# Fitting an antibody to a DUF1934 protein

How does an antibody grip a surface where oily side chains lie among charged ones? The nonpolar patches need covering, while any polar group buried along the way needs a partner to replace water. That is the problem posed by this site, formed mostly of strands, on a DUF1934 domain-containing protein from Sharpea. Nothing here was measured: every structure and binding effect is a computational prediction.

Target sequence: MNKKYIYKSVINHGSFKESVSYEEKGKYHYDQGNHVVKFVSNGEKFEISYNDHHVSLKHGQSNLFLSTFEEIENDYVTQYGVMHLTTRVLKLESAENKLSLIYELVVQGEVVSTVYIMLRGQELSDEA

Starting antibody Fv: VH: EVQLQQSGAELVRPGALVKLSCKASGFTFRNLQIHWVKQRPEQGLELIGWINILRGKTIYDPKFQDKASITADTSSNTAYLQLSSLTSEDTAVYYCARLSIIEKSYWGQGTTLTVSS VL: DIKMTQSPSSMSASLGESVTITCKASRDIFDFLSWYQQKPWKSPKTLIYYTNFLADGVPSRFSGSGSGQDYSLTISSLESDDTATYYCLQSDVTLDTFGSGTKLELK

The two are predicted to dock like this:
């Protein structure tokens, strides 16, 4: 059973913001207490694994870990090398096929970006 | 099946203390945030604050920081709102709610508090 | 903290008309905005969450729009049952903030 996922992300850098919005067919499964959503957009694979406390955001070779319990240090791979980022979750709501997440990216104790993510799955409907 | 059930109406004297309750049932998840909302007669909605029932973490609107104390009992899935040093300005309906940005919100039925000499 | 400026504070309209209620945030709230309907002596109920997602059971004549600081609720083809007070709510990072409300009455 296929689902359609709406994925929206806003990265607020203070002086400017970046945003994306994807609408793609994807797959869902539940694995060891985590909701796992997979889709492909613009030739790139996304895997979002989450529960009420933790989020893993995978995109290509990059993986970002987030927790409501603590700030998490991440080694984030970019085209310019490895960035050492700390994630700090500000708000997290989760349900089957639904995620709302607000987190900060922190470098050397300073907030460099605030990121807003909304993920929503819906049943694929046949044409009317 | 999903319910927020609030305690009954209260009539109290100025200067008293009152504790209102909100029992959550029918929710399928443990990481439940309960919001408390005040509405004075013929007035709008004001957020008092919220609690994460499982973690006990609370956030308050600064306006209510010295007036309200929000607590929870994880074993009974119940949130509490305690109001102290009551005055006529505290006469209102108090709602508990699970406010959500990813789906519809759920609201308790409200508890009427009347502070009268 | 975020201030929500809701307008108008009250309005009258006729059956079958369309009306628009607005909320302006004091800063970008990144679409984290919901709309609620409250009838006298009743708890509020959700009309719209995340700017433009219609809650289950809400008629499609209710719609939400906006971005950044500026958001709107539109009610098309007004019915008598739409007499109520309407509130926006921002759900940004720290503390949720309600708009002051819009009382809608049918002529």
């Amino acid at each position: 059973m296929n689902k359609k996922y709406i994925y929206k992300s806003v990265i607020n850098h203070g002086s400017f913001k970046e945003s994306v919005s994807y609408e793609e067919k994807g797959k869902y499964h539940y694995d060891q207490g985590n909701h796992v959503v997979k889709f492909v957009s613009n030739g790139e694979k996304f895997e979002i694994s989450y529960n009420d406390h933790h989020v893993s955001l995978k995109h290509g070779q990059s993986n970002l870990f987030l927790s409501t319990f603590e700030e998490i240090e991440n080694d984030y791979v970019t085209q310019y090398g490895v960035m050492h980022l700390t994630t700090r979750v500000l708000k997290l709501e989760s349900a089957e096929n639904k995620l709302s997440l607000i987190y900060e990216l922190v470098v050397q104790g300073e907030v460099v970006s605030t990121v807003y993510i909304m993920l929503r799955g819906q049943e694929l409907s046949d044409e009317a | 099946e999903v319910q927020l059930q609030q305690s009954g109406a209260e009539l109290v004297r100025p200067g008293a203390l009152v504790k209102l309750s909100c029992k959550a049932s029918g929710f399928t998840f443990r990481n439940l945030q309960i919001h408390w909302v005040k509405q004075r007669p013929e007035q709008g909605l004001e957020l008092i604050g919220w609690i994460n029932i499982l973690r006990g973490k609370t956030i308050y609107d600064p306006k209510f920081q010295d007036k309200a104390s929000i607590t929870a009992d994880t074993s009974s899935n119940t949130a509490y709102l305690q109001l102290s040093s009551l005055t006529s300005e505290d006469t209102a309906v108090y709602y508990c709610a699970r406010l959500s940005i990813i789906e519809k919100s759920y609201w308790g039925q409200g508890t009427t508090l009347t502070v009268s000499s | 903290d975020i201030k929500m400026t809701q307008s108008p504070s009250s309005m009258s309209a006729s059956l079958g008309e369309s009306v628009t209620i607005t909320c302006k945030a004091s800063r970008d709230i990144f679409d984290f905005l919901s709309w609620y309907q409250q009838k006298p002596w009743k708890s509020p109920k959700t009309l719209i969450y995340y700017t433009n997602f219609l809650a289950d059971g809400v008629p499609s004549r209710f719609s939400g729009s906006g971005s950044g600081q500026d958001y709107s609720l539109t009610i098309s083809s007004l019915e008598s049952d739409d007499t109520a007070t309407y509130y926006c709510l921002q759900s940004d990072v720290t503390l949720d903030t309600f708009g002051s409300g819009t009382k809608l009455e049918l002529k």

HC and LC mark residues of the antibody's heavy and light chains, numbered sequentially along each chain; all other residues belong to the target. Each design is made from, and compared with, the template, meaning the best design so far.

## Design 1: LC V93S

Problem: Is LC V93S bad news for binding?

Solution: Yes, predicted binding suffers greatly, and the starting template stays. In CDR-L3, LC V93 only grazes target L90, I102 and Y116. Serine is smaller and polar, so it may suit these nonpolar neighbours poorly, but the design yields no reliable pose to inspect.

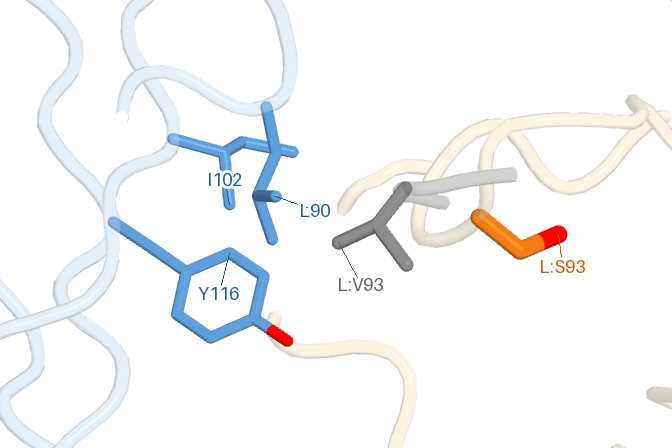
LC V93S laid onto the template's pose near target L90, I102 and Y116, with the old side chain gray, the new one orange and target residues blue. The close-ups each come from a single predicted structure, whose polar contacts are dashed; the text follows the consensus of the predictions, so the two can differ.

## Design 2: LC F30L + LC Y49F

Problem: Does the antibody bind better with LC F30L + LC Y49F?

Solution: No, it is predicted to bind far worse, and both mutations are dropped. In the template, LC F30 of CDR-L1 rests against target V10, N12 and Y116, while framework residue LC Y49 hydrogen-bonds to R120. The mutations remove an aromatic ring and a hydroxyl, respectively. Either loss could matter, and no dependable pose emerges.

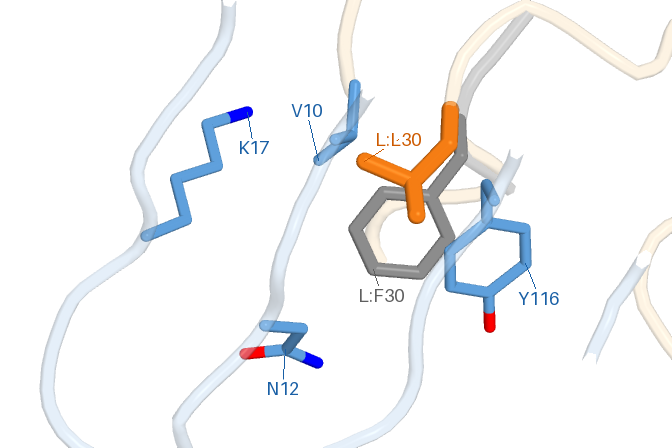
LC F30L laid onto the template's pose beside target V10, N12, K17 and Y116.

## Design 3: HC R55N + LC D96E

Problem: Does HC R55N + LC D96E leave binding unchanged?

Solution: No, computed binding drops sharply, so the template stands. HC R55 in CDR-H2 lies against target F69, and LC D96 in CDR-L3 forms a salt bridge with K91. Asparagine shortens the first side chain and removes its charge; glutamate lengthens the second. The complex cannot be placed with confidence, leaving the cause open.

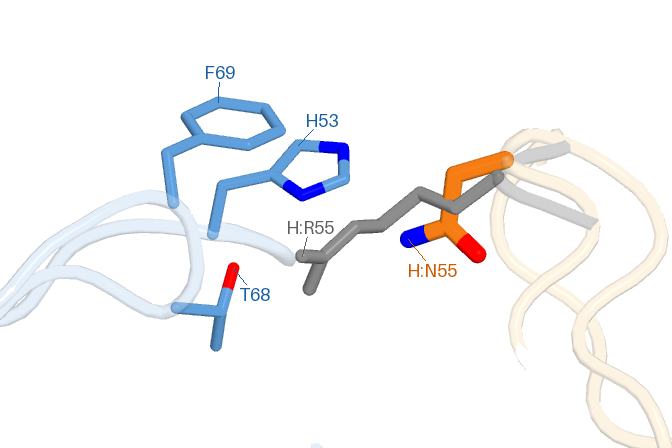
HC R55N laid onto the template's pose near target H53, T68 and F69.

## Design 4: HC R30T

Problem: Does the HC R30T design bind more tightly than the template?

Solution: Yes, it is predicted to bind more tightly, and it becomes the template. The CDR-H1 arginine hardly reaches target D52, despite their opposite charges. Threonine hydrogen-bonds to D52 through both backbone and side chain, suggesting that a short donor fits this loop better. LC F53 also gains contact with target I6.

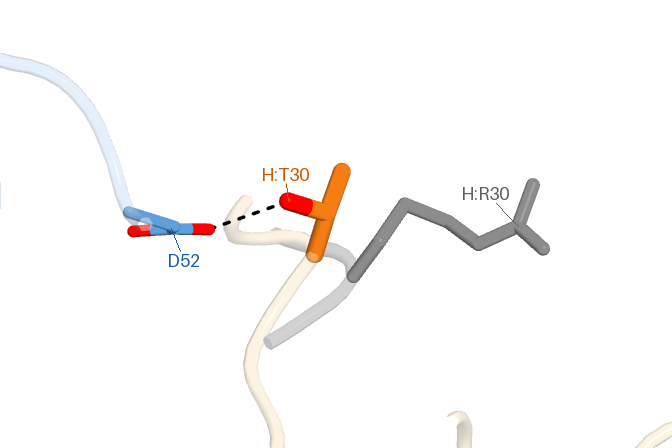
HC R30T beside target D52.

## Design 5: LC F30Y + LC F32Y

Problem: Is LC F30Y + LC F32Y bad news for binding?

Solution: No, good news: predicted binding rises greatly, and both CDR-L1 mutations enter the template. LC Y30 keeps phenylalanine's packing against target V10 and Y116, reaches K17 and hydrogen-bonds to N12. LC Y32 still covers target I102 and Y116 and adds a hydrogen bond to target S100, though LC F53 loses I6. Each ring apparently keeps its seat while its new hydroxyl finds a partner, but their separate contributions are unknown.

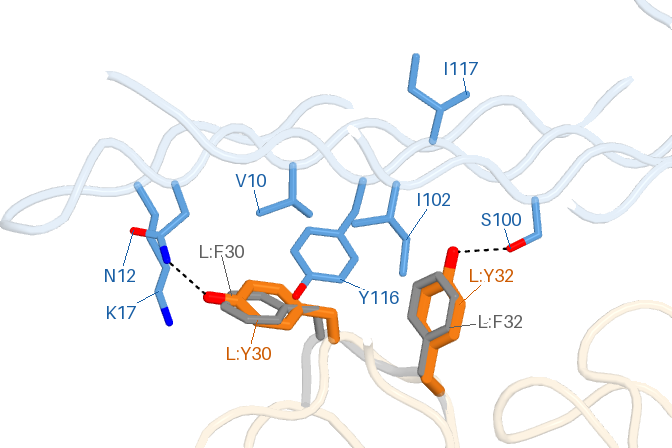
LC F30Y + LC F32Y among target V10, N12, K17, S100, I102 and Y116.

## Design 6: LC V93S

Problem: Does the current template bind better with LC V93S?

Solution: No, the prediction is far worse, and valine stays. Here LC V93 packs against target L90 and I102. Serine gives that up for a backbone hydrogen bond to K91. Meanwhile LC D92 loses its hydrogen bonds to K91 and Y116, and HC N31 loses one to the L92 backbone. Valine may help hold the surrounding loop in place.

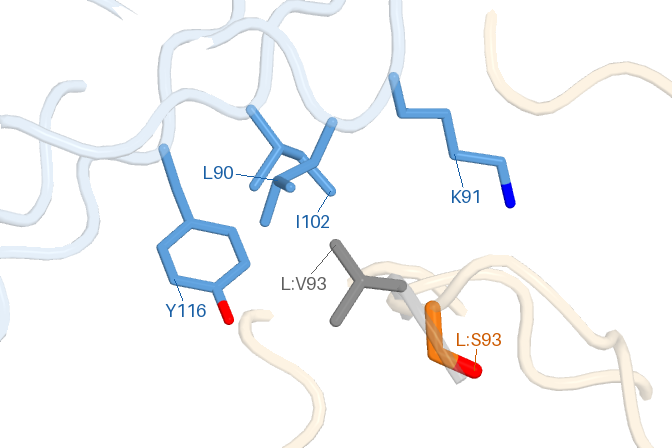
LC V93S near target L90, K91, I102 and Y116.

## Design 7: HC I101M + LC V93S

Problem: Does HC I101M + LC V93S leave binding unchanged?

Solution: No, modelled binding falls steeply, and neither is kept. In CDR-H3, methionine preserves isoleucine's backbone hydrogen bond to target E93. LC S93 again gives up L90 and I102, merely brushing K91, and LC D92 loses its hold on Y116. Serine alone already produces a large drop, so methionine's own effect is unclear.

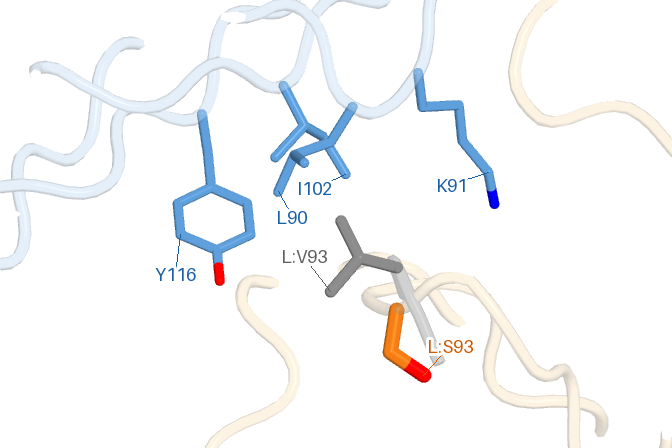
LC V93S, shown with target L90, K91, I102 and Y116.

## Design 8: LC D96Q

Problem: Does the LC D96Q design bind more tightly than the template?

Solution: No, it is expected to bind far less tightly, so aspartate stays. LC D96 now makes only marginal contact with target K91, and glutamine gives no trustworthy pose. So faint a contact does not explain the drop. Glutamine and the earlier glutamate are both longer than aspartate, so length may matter here.

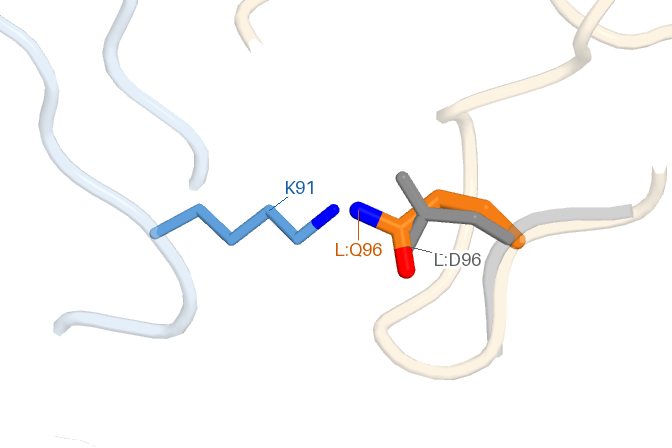
LC D96Q laid onto the template's pose near target K91.

## Design 9: LC D28W + LC Y50W

Problem: Is LC D28W + LC Y50W bad news for binding?

Solution: Yes, predicted binding suffers, and the template is unchanged. In CDR-L1, LC W28 replaces a salt bridge to target K17 with simple packing. In CDR-L2, LC W50 contacts K8 and M118, as tyrosine does. HC T30 regains a hydrogen bond to D52, but HC I102 loses M118. The missing charge pair or the added bulk could be responsible.

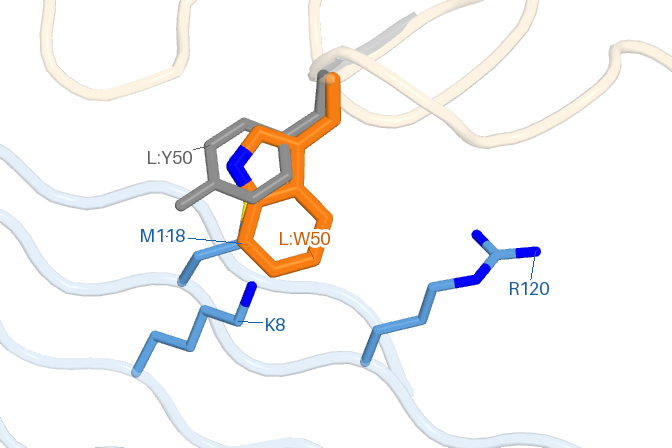
LC Y50W beside target K8, M118 and R120.

## Design 10: HC N31D + LC Y30L

Problem: Does the antibody bind better with HC N31D + LC Y30L?

Solution: No, it is computed to bind worse, and both are discarded. In CDR-H1, HC D31 trades a hydrogen bond to the target L92 backbone for one to H53, and sits against the like-charged D52. LC L30 retains V10 and Y116 but loses N12 and K17. LC Y32 also loses its bond to target S100. New packing by HC R55 on T68 and LC Y32 on M118 seemingly fails to compensate.

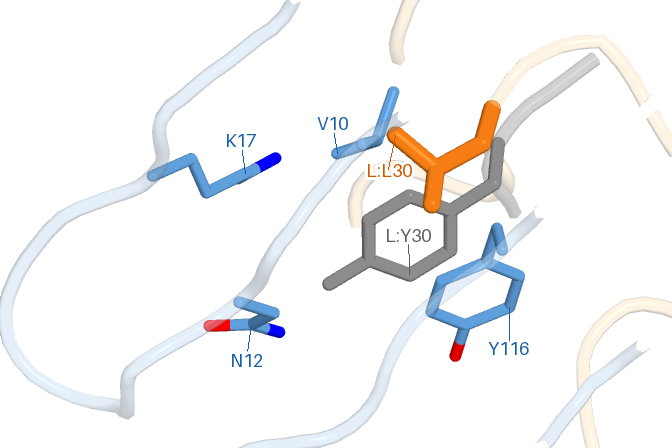
LC Y30L near target V10, N12, K17 and Y116.

## Design 11: HC F29E + LC D92V

Problem: Does HC F29E + LC D92V leave binding unchanged?

Solution: No, predicted binding goes up, and this becomes the template. HC position 29 in CDR-H1 only skims target D52, before and after. In CDR-L3, LC V92 gives up aspartate's hydrogen bonds to K91 and Y116 but still packs against Y116, perhaps avoiding the cost of burying a charge.

Elsewhere, HC E103 gains a salt bridge with target K98, HC T30 bonds to D52 and LC F53 recovers I6. HC R98 loses its salt bridge with E93, HC I102 its backbone bond to K98, and HC N31 its contact with H53. Neither mutation can be credited alone.

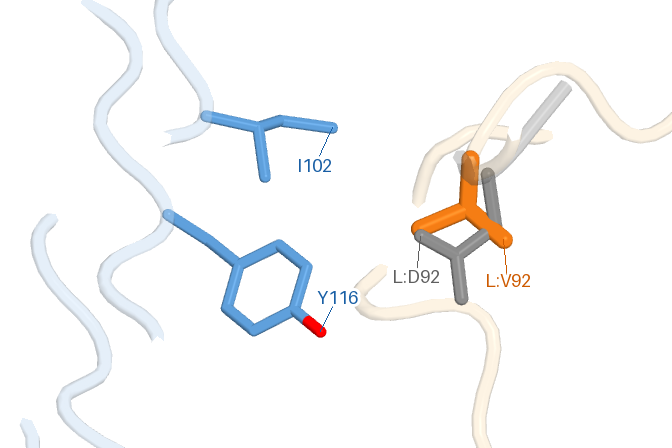
LC D92V beside target I102 and Y116.

## Design 12: LC R27V + LC A55N

Problem: Does the LC R27V + LC A55N design bind more tightly than the template?

Solution: No, about as tightly in the prediction, so the template stays. These positions, in CDR-L1 and CDR-L2, make no lasting target contact before or after, which probably explains the tolerance.

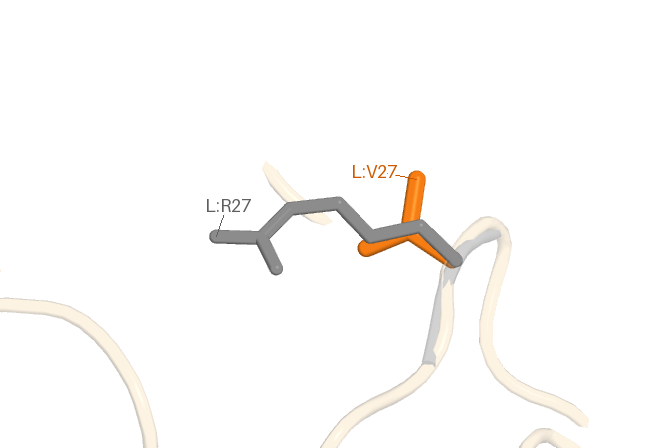
LC R27V, with no target residue close enough to draw.

## Design 13: HC L99H + LC Y32S

Problem: Is HC L99H + LC Y32S bad news for binding?

Solution: Yes, modelled binding suffers badly, and neither is adopted. HC position 99 in CDR-H3 scarcely meets target E93 as either residue. LC S32 loses tyrosine's contacts with target S100, I102 and Y116, suggesting that a hydroxyl needs the ring's reach here. HC N31 also loses its bonds to the D52 and L92 backbones, and histidine may share the blame.

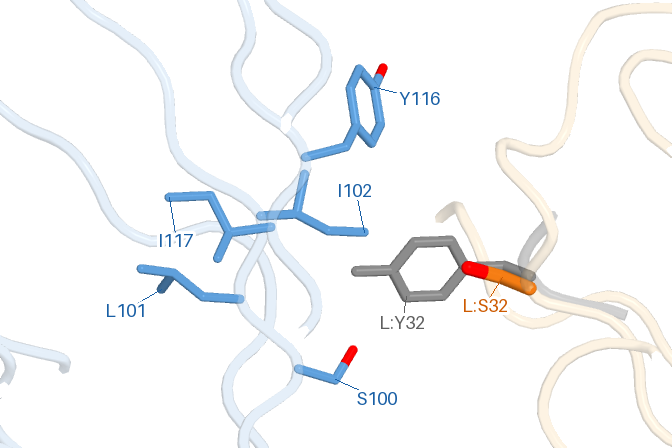
LC Y32S near target S100, L101, I102, Y116 and I117.

## Design 14: LC Y50V + LC V92I

Problem: Does the antibody bind better with LC Y50V + LC V92I?

Solution: No, predicted binding is far worse, and the template holds. LC V50 keeps target M118 but no longer reaches K8, while LC I92 meets Y116 as valine does. LC Y32 switches its hydrogen bond from target S100 to the I117 backbone and picks up M118. HC N31 exchanges L92 for H53, and HC E103 loses K98. A smaller residue beside K8 or a larger one beside Y116 could unsettle the fit.

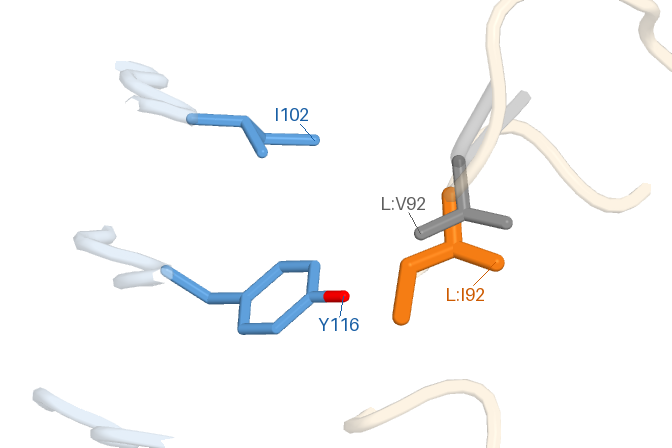
LC V92I beside target I102 and Y116.

## Design 15: LC F53Y

Problem: Does LC F53Y leave binding unchanged?

Solution: Yes, predicted binding is essentially unchanged, and phenylalanine is retained. This CDR-L2 ring lies against target I6, M118 and R120; tyrosine keeps only R120, and its hydroxyl finds no target partner. New hydrogen bonds, from the HC I102 backbone to K98 and from LC Y32 to the I117 backbone, may offset the lost packing.

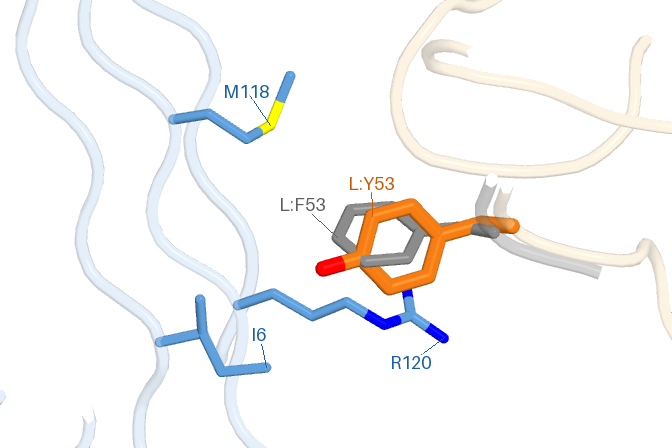
LC F53Y near target I6, M118 and R120.

## Design 16: HC I102T + LC F53L

Problem: Does the HC I102T + LC F53L design bind more tightly than the template?

Solution: No, it is predicted to bind less tightly, and both are dropped. In CDR-H3, HC T102 gains hydrogen bonds to target E93 and K98 and contact with M118, but loses isoleucine's packing against S94 and S100. LC L53 keeps only R120, as tyrosine did without penalty, so that loss alone is an unlikely explanation. LC Y32 also loses Y116, and LC Y49 its bond to R120. The new polar contacts apparently cannot repay these losses.

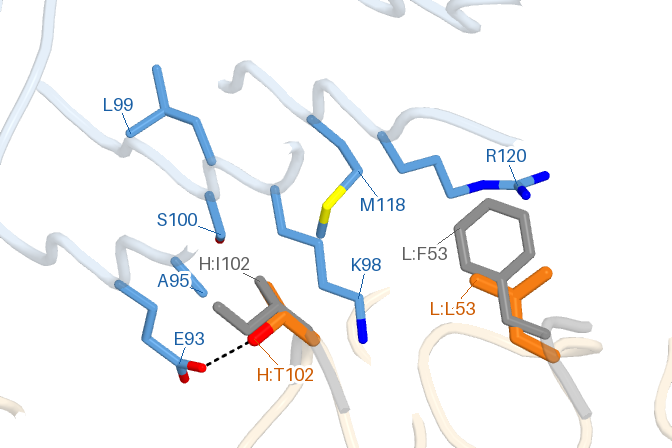
HC I102T + LC F53L among target E93, K98, S100, M118 and R120.

## The resulting antibody

Design 11 is the best overall, with a confidently modelled interface and far better predicted binding than the start. It carries HC F29E + HC R30T + LC F30Y + LC F32Y + LC D92V.

Its sequence: VH: EVQLQQSGAELVRPGALVKLSCKASGFTETNLQIHWVKQRPEQGLELIGWINILRGKTIYDPKFQDKASITADTSSNTAYLQLSSLTSEDTAVYYCARLSIIEKSYWGQGTTLTVSS VL: DIKMTQSPSSMSASLGESVTITCKASRDIYDYLSWYQQKPWKSPKTLIYYTNFLADGVPSRFSGSGSGQDYSLTISSLESDDTATYYCLQSVVTLDTFGSGTKLELK

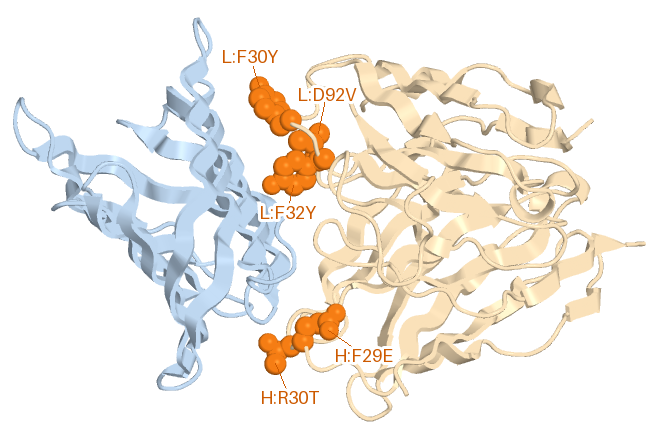
The whole final complex, target pale blue and antibody pale orange, with side chains that differ from the start as orange spheres.

## What this target wants

The predictions favor tyrosines at LC 30 and LC 32, covering target V10, I102 and Y116 while hydrogen-bonding to N12 and S100. They favor valine at LC 93, accommodate valine at LC 92, and retain aromatic rings at LC 50 and LC 53, against K8, M118 and R120.

On the heavy chain, they favor a short hydrogen-bond donor at HC 30 for target D52. The best design also keeps HC N31 bonding to the target backbone, HC S100 and HC I101 bonding to E93, and a nonpolar HC I102. Salt bridges join LC D28 to K17 and HC E103 to K98, while LC Y49 hydrogen-bonds to R120.

The clearest mutations to avoid are LC V93S and LC D96Q, each costly alone in the predictions. Paired mutations also caution against removing the rings at LC 30, LC 32 and LC 50. Added hydrogen bonds appear most useful when the existing packing survives.